The target was a peptide chain release factor-like protein from Planctomycetota.

Target sequence: MPDETLHPAALSKRELLTQCESRRQRRSGPGGQHRNKVETAVVFTHTPTGIQGEASERRSQEQNRKVALFRLRVNLAIGSRRTIDLAKQEPSELWQARCKNRRIAVNSEHDDFPAVLAEALDVLAACGWDAKEATEFLAFSASQLTKLLQAEPRAFTELNRQREARGLSRLR

Starting minibinder sequence: METPEERRRRIARRLIDAVREERRSGSPEARRRAREAYEEYHREIKRMSQEEQKALRAELASGGVTPNDLVAISARYLRAR

Modelled complex:
């Protein structure tokens, strides 16, 4: 039987890593050659989408691995859309746990943030990027939607890019 | 032996054909073949350059296998393990 799939940003870290390749390498490009050969940079590539997350600023490979994976999850949230059937689906258990009194409680550094961000963007896409419909489905306010997306400015940029392509006004 | 382009094309063809067969029949054999084709894709793409990976994904998409299809296939085979 076919199984429903979560957005990659909402997978457990173990499950997500099975969809990824990892590399320990210097970053390529301008200015990349500047350290000794014990560089601890980590790059994850999500093989289904080609989306990457990387980190090189921490002292250990282990710390860079954690940062790179988090960045990958945020990049996946912004760059990959899962189809939502609004008539048959409800907000995720995670959304319901984080959303109380029409407010979503998550900061941009929390481990839950990429999954919450992905869900907000997927619901927006399913609503034709109409904020009113999306916030009604997700049971929070328009100001809270703006706050959530502005916590990751690239997500807010993506929202407005999609709205402009459809002739809708920019938010804010 | 195979050139990089011949390998990429063979991997793409195998996966496209397997996904189409699975969609058509849904049989256990078709699911097994799709799993094997995906496992080869996953293994081989790790050995490719970024340009080659992009080309492979583009060829898969032109054959009707999108990144979202690959995510779904990957998730099914994780759960089958």
């Amino acid at each position: 039987m076919p199984d429903e799939t979560l957005h990659p940003a909402a997978l457990s870290k173990r499950e997500l890593l099975t969809q990824c390749e990892s590399r320990r390498q210097r970053r390529s490009g301008p200015g990349g050659q500047h350290r000794n050969k014990v560089e601890t940079a980590v790059v994850f590539t999500h093989t289904p989408t080609g989306i990457q997350g990387e980190a090189s600023e921490r002292r250990s490979q282990e710390q860079n691995r954690k940062v790179a994976l988090f960045r990958l999850r945020v990049n996946l949230a912004i760059g990959s859309r899962r189809t939502i059937d609004l008539a048959k689906q409800e907000p995720s258990e995670l959304w319901q746990a984080r959303c109380k009194n029409r407010r979503i409680a998550v900061n941009s550094e929390h481990d839950d943030f990429p999954a919450v961000l992905a869900e907000a963007l997927d619901v927006l896409a399913a609503c034709g990027w109409d904020a009113k419909e999306a916030t009604e489905f997700l049971a929070f306010s328009a100001s809270q939607l703006t706050k959530l997306l502005q916590a990751e400015p690239r997500a807010f940029t993506e929202l407005n890019r999609q709205r402009e392509a459809r002739g809708l006004s920019r938010l804010r | 032996m195979e050139t990089p382009e011949e390998r990429r094309r063979r991997i793409a063809r195998r996966l496209i054909d397997a996904v189409r067969e699975e969609r058509r029949s849904g049989s256990p054999e078709a699911r097994r073949r799709a799993r094997e084709a995906y496992e080869e894709y996953h293994r081989e793409i790790k050995r490719m350059s970024q340009e080659e990976q992009k080309a492979l994904r583009a060829e898969l998409a032109s054959g009707g296998v999108t990144p979202n299809d690959l995510v779904a296939i990957s998730a099914r085979y994780l759960r089958a393990r």

All structures were predicted, and every binding outcome was computed from the modelled interfaces rather than measured.

## Candidate 1: A75R

Binder Ala75, in helix 4, rested against target Thr5. Incorporating A75R was predicted to reduce affinity, and the starting design remained the current lead. The variant could not be placed reliably on the target, but a long, charged side chain may fit poorly where a methyl group had sufficed.

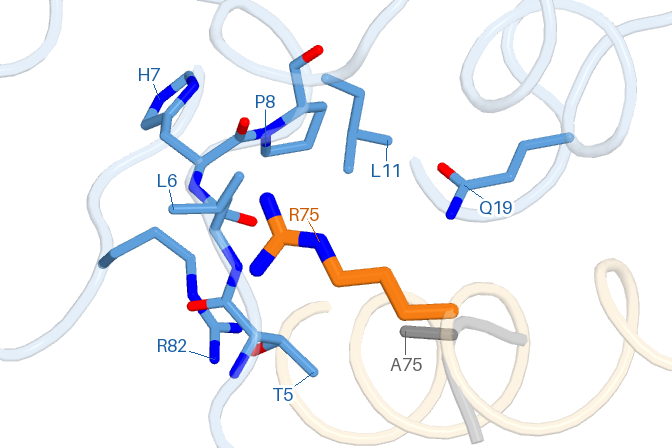
A75R overlaid on the earlier pose, with the old side chain in gray, the new one in orange and target residues, including Thr5 and Pro8, in blue. Throughout, dashed lines are the polar contacts of just the one model drawn; some don't hold up in repeat predictions, and the text doesn't count them.

## Candidate 2: H42F

Binder His42, in helix 2, lay against target Gln19 and Thr47 and hydrogen-bonded to Thr47 and the Thr18 backbone. The computed effect of H42F was unfavorable for binding, and the edit was dropped. No dependable pose emerged. Phenylalanine lacks the ring nitrogens of histidine, so lost hydrogen bonding was a plausible cause.

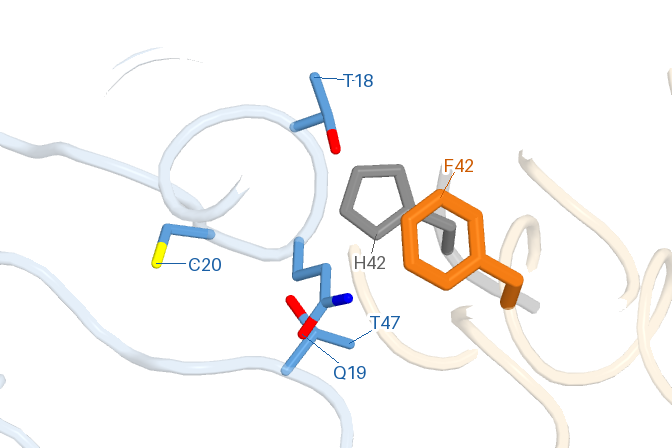
H42F with target Thr18, Gln19, Cys20 and Thr47.

## Candidate 3: Q50E

Binder Gln50, in helix 3, only grazed target Glu21, Thr45 and Gln52. If tested, Q50E would be expected to come out about level with the current lead, and it was not kept. The glutamate formed a salt bridge with target Arg23 and a hydrogen bond to Gln52, gains perhaps offset by the cost of stripping water from charged groups.

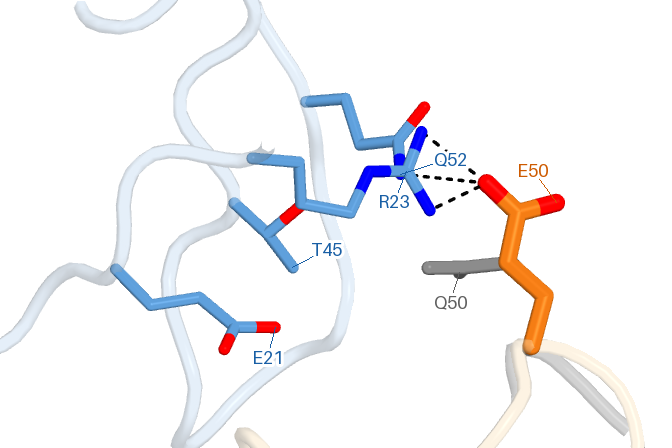
Q50E with target Glu21, Arg23, Thr45 and Gln52.

## Candidate 4: S74A

Binder Ser74, in helix 4, touched target Gln19 and hydrogen-bonded to it. Incorporating S74A was predicted to boost affinity, and this candidate became the current lead. Alanine kept the contact without the hydrogen bond, while binder Asn68 gained a backbone hydrogen bond to target Arg82. Alanine's stronger helix preference and easier burial may have outweighed the lost bond.

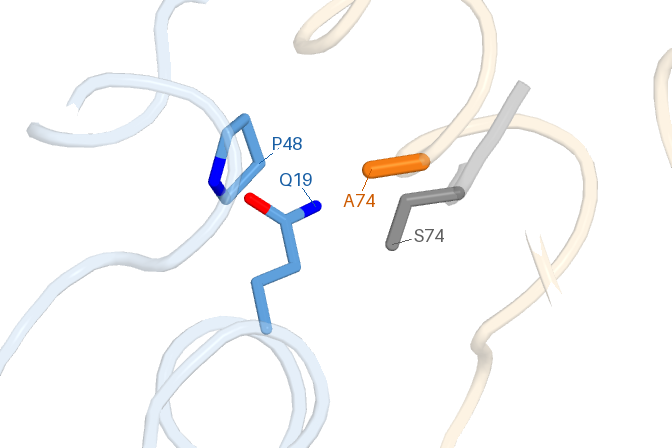
S74A with target Gln19 and Pro48.

## Candidate 5: H42F

In the current lead, now carrying S74A, binder His42 contacted target Gln19 and Thr47 and hydrogen-bonded to the latter. The modelled effect of H42F in this background was unfavorable for binding, so histidine stayed. Phenylalanine touched both residues but made no hydrogen bond, suggesting that ring packing alone was insufficient here.

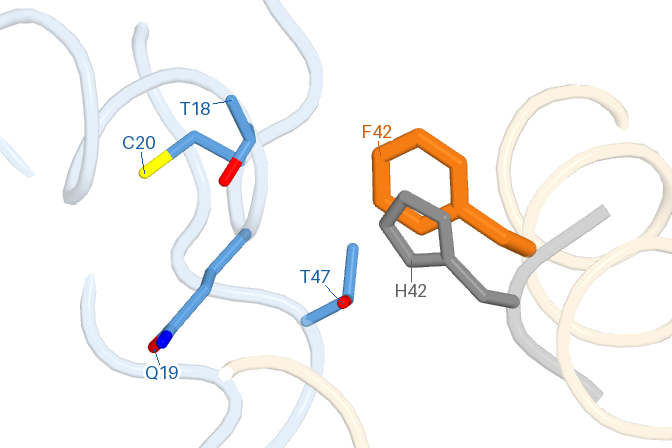
H42F with target Thr18, Gln19, Cys20 and Thr47.

## Candidate 6: P67W

Binder Pro67, in helix 4, sat against target Thr49. If tested, P67W would be expected to fall far behind the current lead, and it was discarded. The prediction gave no trustworthy binding arrangement. The bulky indole may not have fitted the space that compact proline occupied beside this target loop.

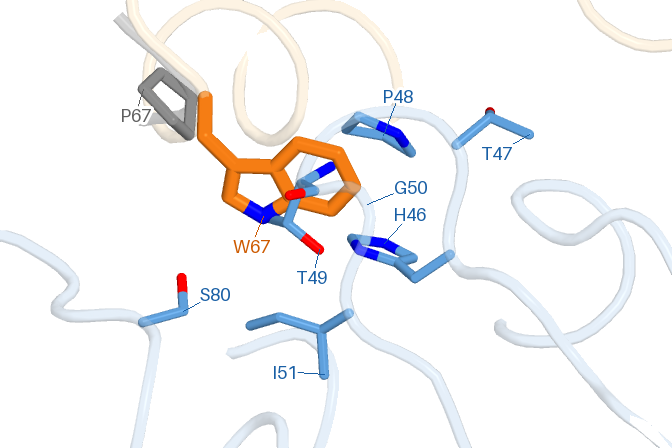
P67W overlaid on the earlier pose near target Pro48, Thr49 and Gly50.

## Candidate 7: K46N

Binder Lys46, in helix 2, lay along target Glu21. Incorporating K46N was predicted to reduce affinity, and lysine was retained. Asparagine still touched Glu21. Binder Tyr41 gained packing against target Thr47, and binder His42 reached target Cys20 and hydrogen-bonded to Glu21, but binder Asn68 lost its backbone bond to target Arg82. That loss, or removing a positive charge beside the glutamate, may have outweighed the gains.

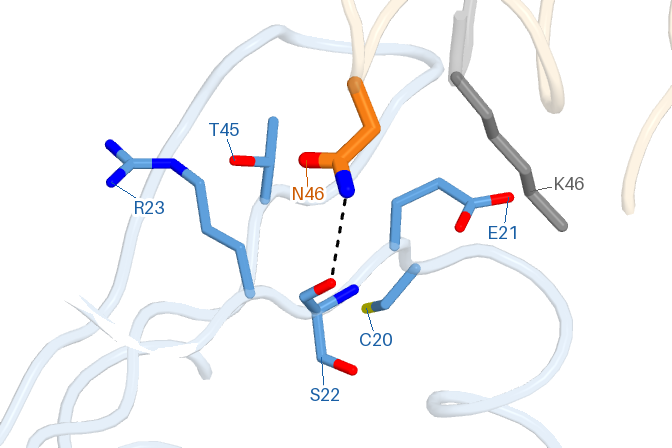
K46N with target Cys20, Glu21 and Arg23.

## Candidate 8: H42W

Binder His42 again began in contact with target Gln19 and hydrogen-bonded to Thr47. The computed effect of H42W was strongly unfavorable for binding, and the current lead was unchanged. No reliable complex was obtained. Tryptophan can donate a hydrogen bond, but its larger ring probably could not reproduce the geometry of histidine.

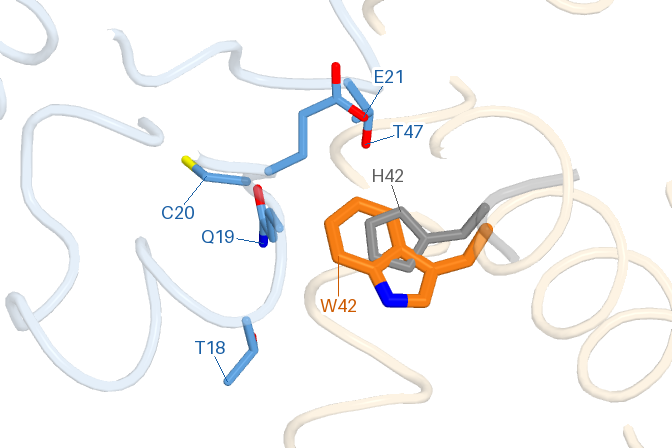
H42W with target Thr18, Gln19, Glu21 and Thr47.

## Candidate 9: Y41F

Binder Tyr41, in helix 2, hydrogen-bonded to the backbone of target Thr47. If tested, Y41F would be expected to come out ahead of the current lead, so it was carried forward with S74A. Phenylalanine packed against Thr47, and binder Leu78 gained contacts with target Leu11 and Glu15. Removing the hydroxyl may have let the binder settle more closely onto the target.

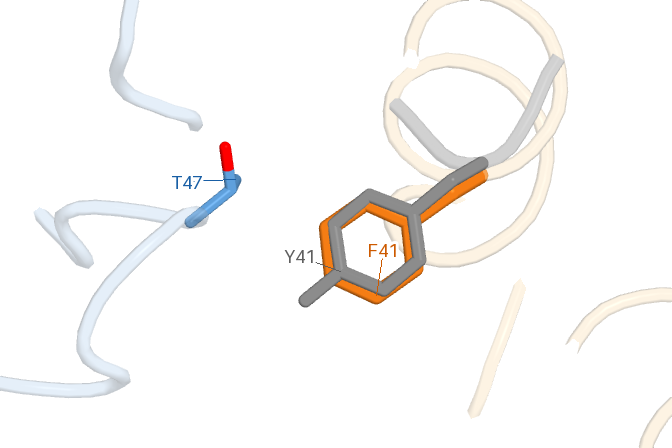
Y41F with target Thr47.

## Candidate 10: Q53R

Binder Gln53, in helix 3, hydrogen-bonded to target Glu21. Incorporating Q53R was predicted to leave affinity essentially unaltered, and the edit was not adopted. Arginine formed a salt bridge with Glu21. Binder Arg57 gained a hydrogen bond to the target Pro48 backbone but left Gly50, and binder Leu78 lost contact with target Leu11. These gains and losses may have cancelled.

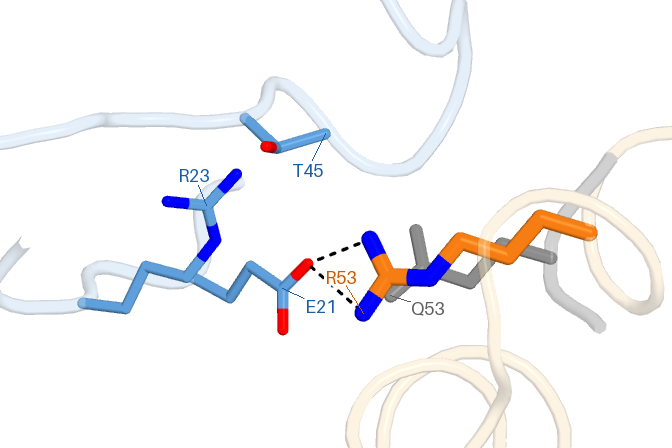
Q53R with target Glu21, Arg23 and Thr45.

## Candidate 11: Y38E

Binder Tyr38, in helix 2, leaned on target Pro48. The modelled effect of Y38E was strongly unfavorable for binding, and tyrosine stayed. The variant's position on the target was uncertain. Aromatic rings pack well against proline, and a charged carboxylate was probably a poor substitute on that nonpolar surface.

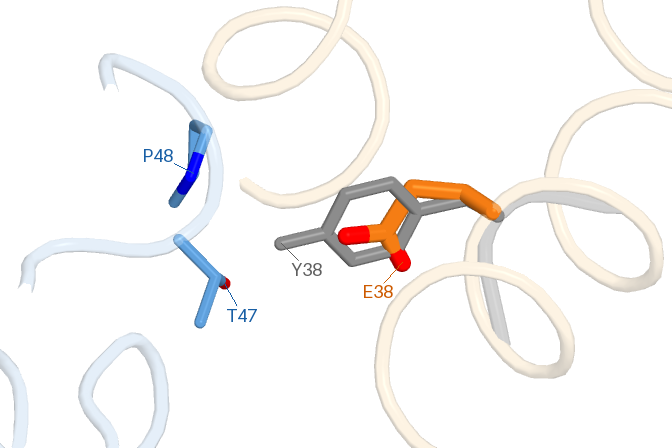
Y38E overlaid on the earlier pose near target Thr47 and Pro48.

## Candidate 12: H42Y

In the current lead, binder His42 touched target Gln19 and Thr47 and hydrogen-bonded to Thr47 and the Thr18 backbone. If tested, H42Y would be expected to trail the current lead by a wide margin, and it was rejected. Tyrosine preserved the packing and bonded to the target Thr18 and Cys20 backbones, but not to Thr47. Together with the phenylalanine and tryptophan results, this suggested a need for a compact ring able to hydrogen-bond to Thr47.

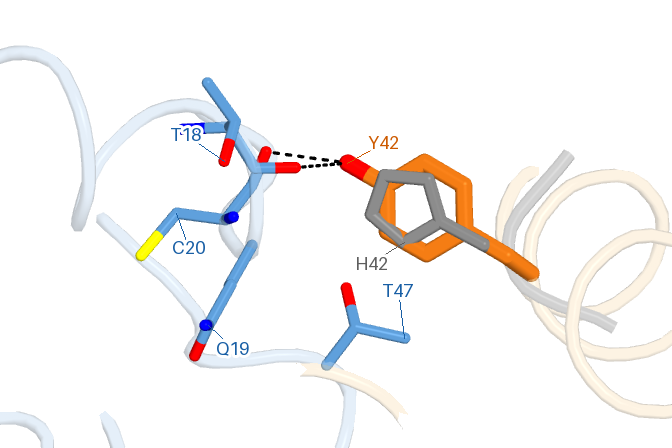
H42Y with target Thr18, Gln19, Cys20 and Thr47.

## Candidate 13: A74K

Binder Ala74 rested on target Gln19. Incorporating A74K was predicted to reduce affinity sharply, so alanine was kept. New contacts could not be assigned with confidence. Since alanine outperformed both serine and lysine, the site appeared to prefer a small, nonpolar side chain.

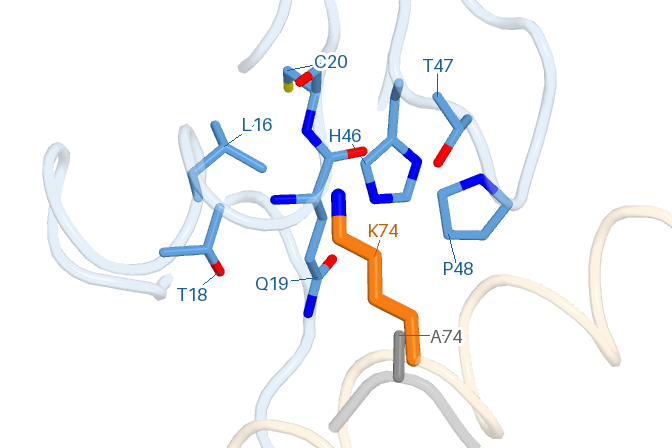
A74K overlaid on the earlier pose near target Gln19, His46 and Pro48.

## Candidate 14: N68V

Binder Asn68, in helix 4, hydrogen-bonded to the backbone of target Arg81 and, through its own backbone, to target Arg82. The computed effect of N68V was strongly unfavorable for binding, and the edit was dropped. Valine merely brushed target Arg81, and binder Leu78 lost contact with target Leu11. The loss of these hydrogen bonds probably loosened the hold of helix 4.

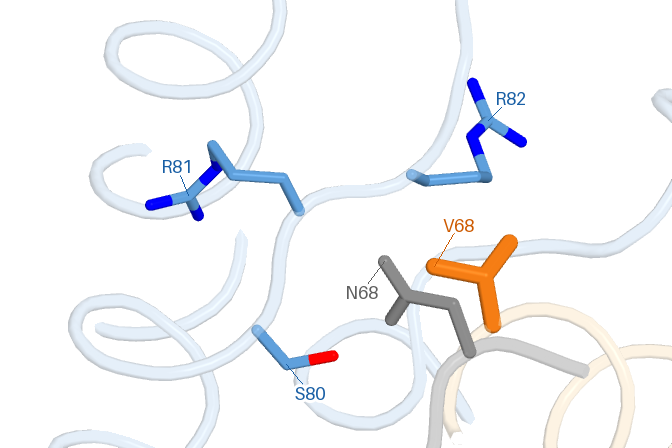
N68V with target Ser80, Arg81 and Arg82.

## Candidate 15: R57N

Binder Arg57, in helix 3, hydrogen-bonded to the backbone of target Thr47 and lay against Gly50. If tested, R57N would be expected to finish far behind the current lead, and arginine was retained. Modelling yielded no convincing pose. Asparagine was probably too short to reach the same target backbone.

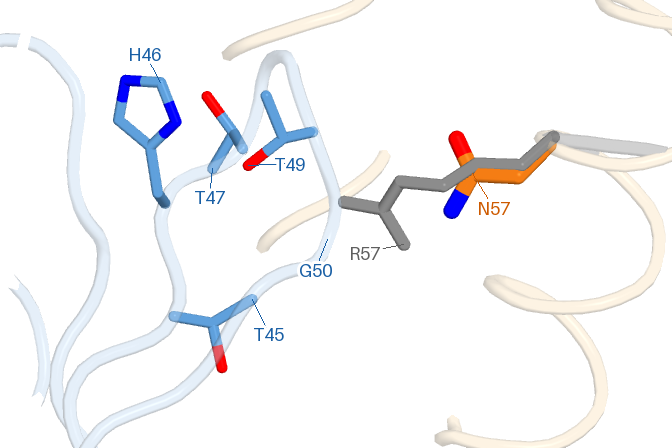
R57N overlaid on the earlier pose near target Thr47, Thr49 and Gly50.

## Candidate 16: V71Y

Binder Val71, in helix 4, contacted target Pro8 and Arg82. Incorporating V71Y was predicted to boost affinity greatly, and it joined Y41F and S74A in the current lead. Tyrosine packed against target Thr5, Pro8, Leu11, Gln19, His46 and Pro48 and hydrogen-bonded to the Leu6 backbone. The ring apparently filled a pocket that valine had left largely empty, with a backbone partner available for its hydroxyl.

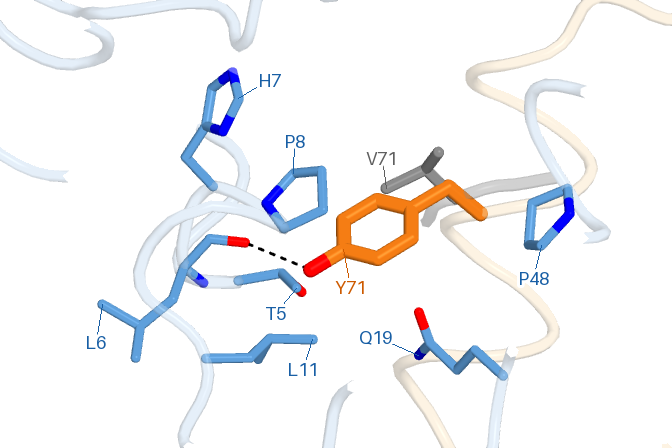
V71Y with target Thr5, Leu6, Pro8, Leu11, Gln19 and Pro48.

## Candidate 17: Q53P

Binder Gln53 now made only marginal contact with target Glu21. The modelled effect of Q53P was unfavorable for binding, and glutamine stayed. Proline made no persistent target contact. Binder Ile45 gained contact with target Thr47, but binder Arg57 and Tyr71 lost their packing against target Gly50 and Pro48, respectively. Because arginine had been tolerated here, distortion of helix 3 by proline was a likely cause.

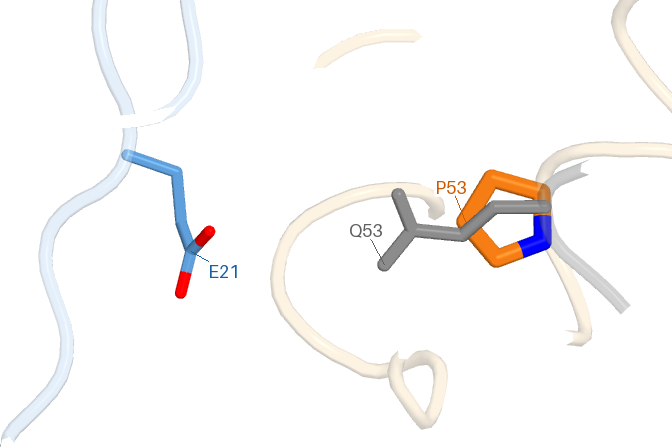
Q53P with target Glu21.

## Final design and target preferences

The best design was candidate 16, which carried Y41F, V71Y and S74A. Its interface was modelled with confidence, and its predicted binding was far better than that of the starting design.

Final sequence: METPEERRRRIARRLIDAVREERRSGSPEARRRAREAYEEFHREIKRMSQEEQKALRAELASGGVTPNDLYAIAARYLRAR

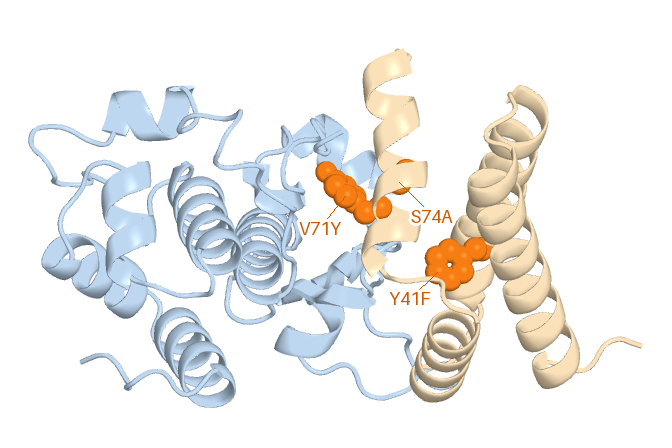
The final complex, with the target in pale blue, the binder in pale orange and side chains that differ from the start as orange spheres.

The predictions favored a binder that surrounded the target's Thr47 to Thr49 loop and filled the adjacent pocket near Pro8 and Leu11. At the loop, they favored aromatic rings at binder positions 38 and 41, with phenylalanine preferred at 41, compact proline at 67, and His42 and long-reaching Arg57 as hydrogen-bond partners for target Thr47. Along helix 4, they favored Asn68 for bonding to the target Arg81 backbone, a large tyrosine at 71 for the pocket, and small alanines at 74 and 75. Binder Lys46 was preferred to asparagine beside target Glu21. Binder Leu70 and Leu78 added packing, and binder Arg81 formed a salt bridge with target Glu15, although these positions were never varied.

The predictions disfavored larger aromatic rings at binder position 42, bulk at 67, long charged side chains at 74 and 75, glutamate at 38, a shorter side chain at 57, valine at 68 and proline at 53. New salt bridges from positions 50 and 53 brought no clear computed benefit.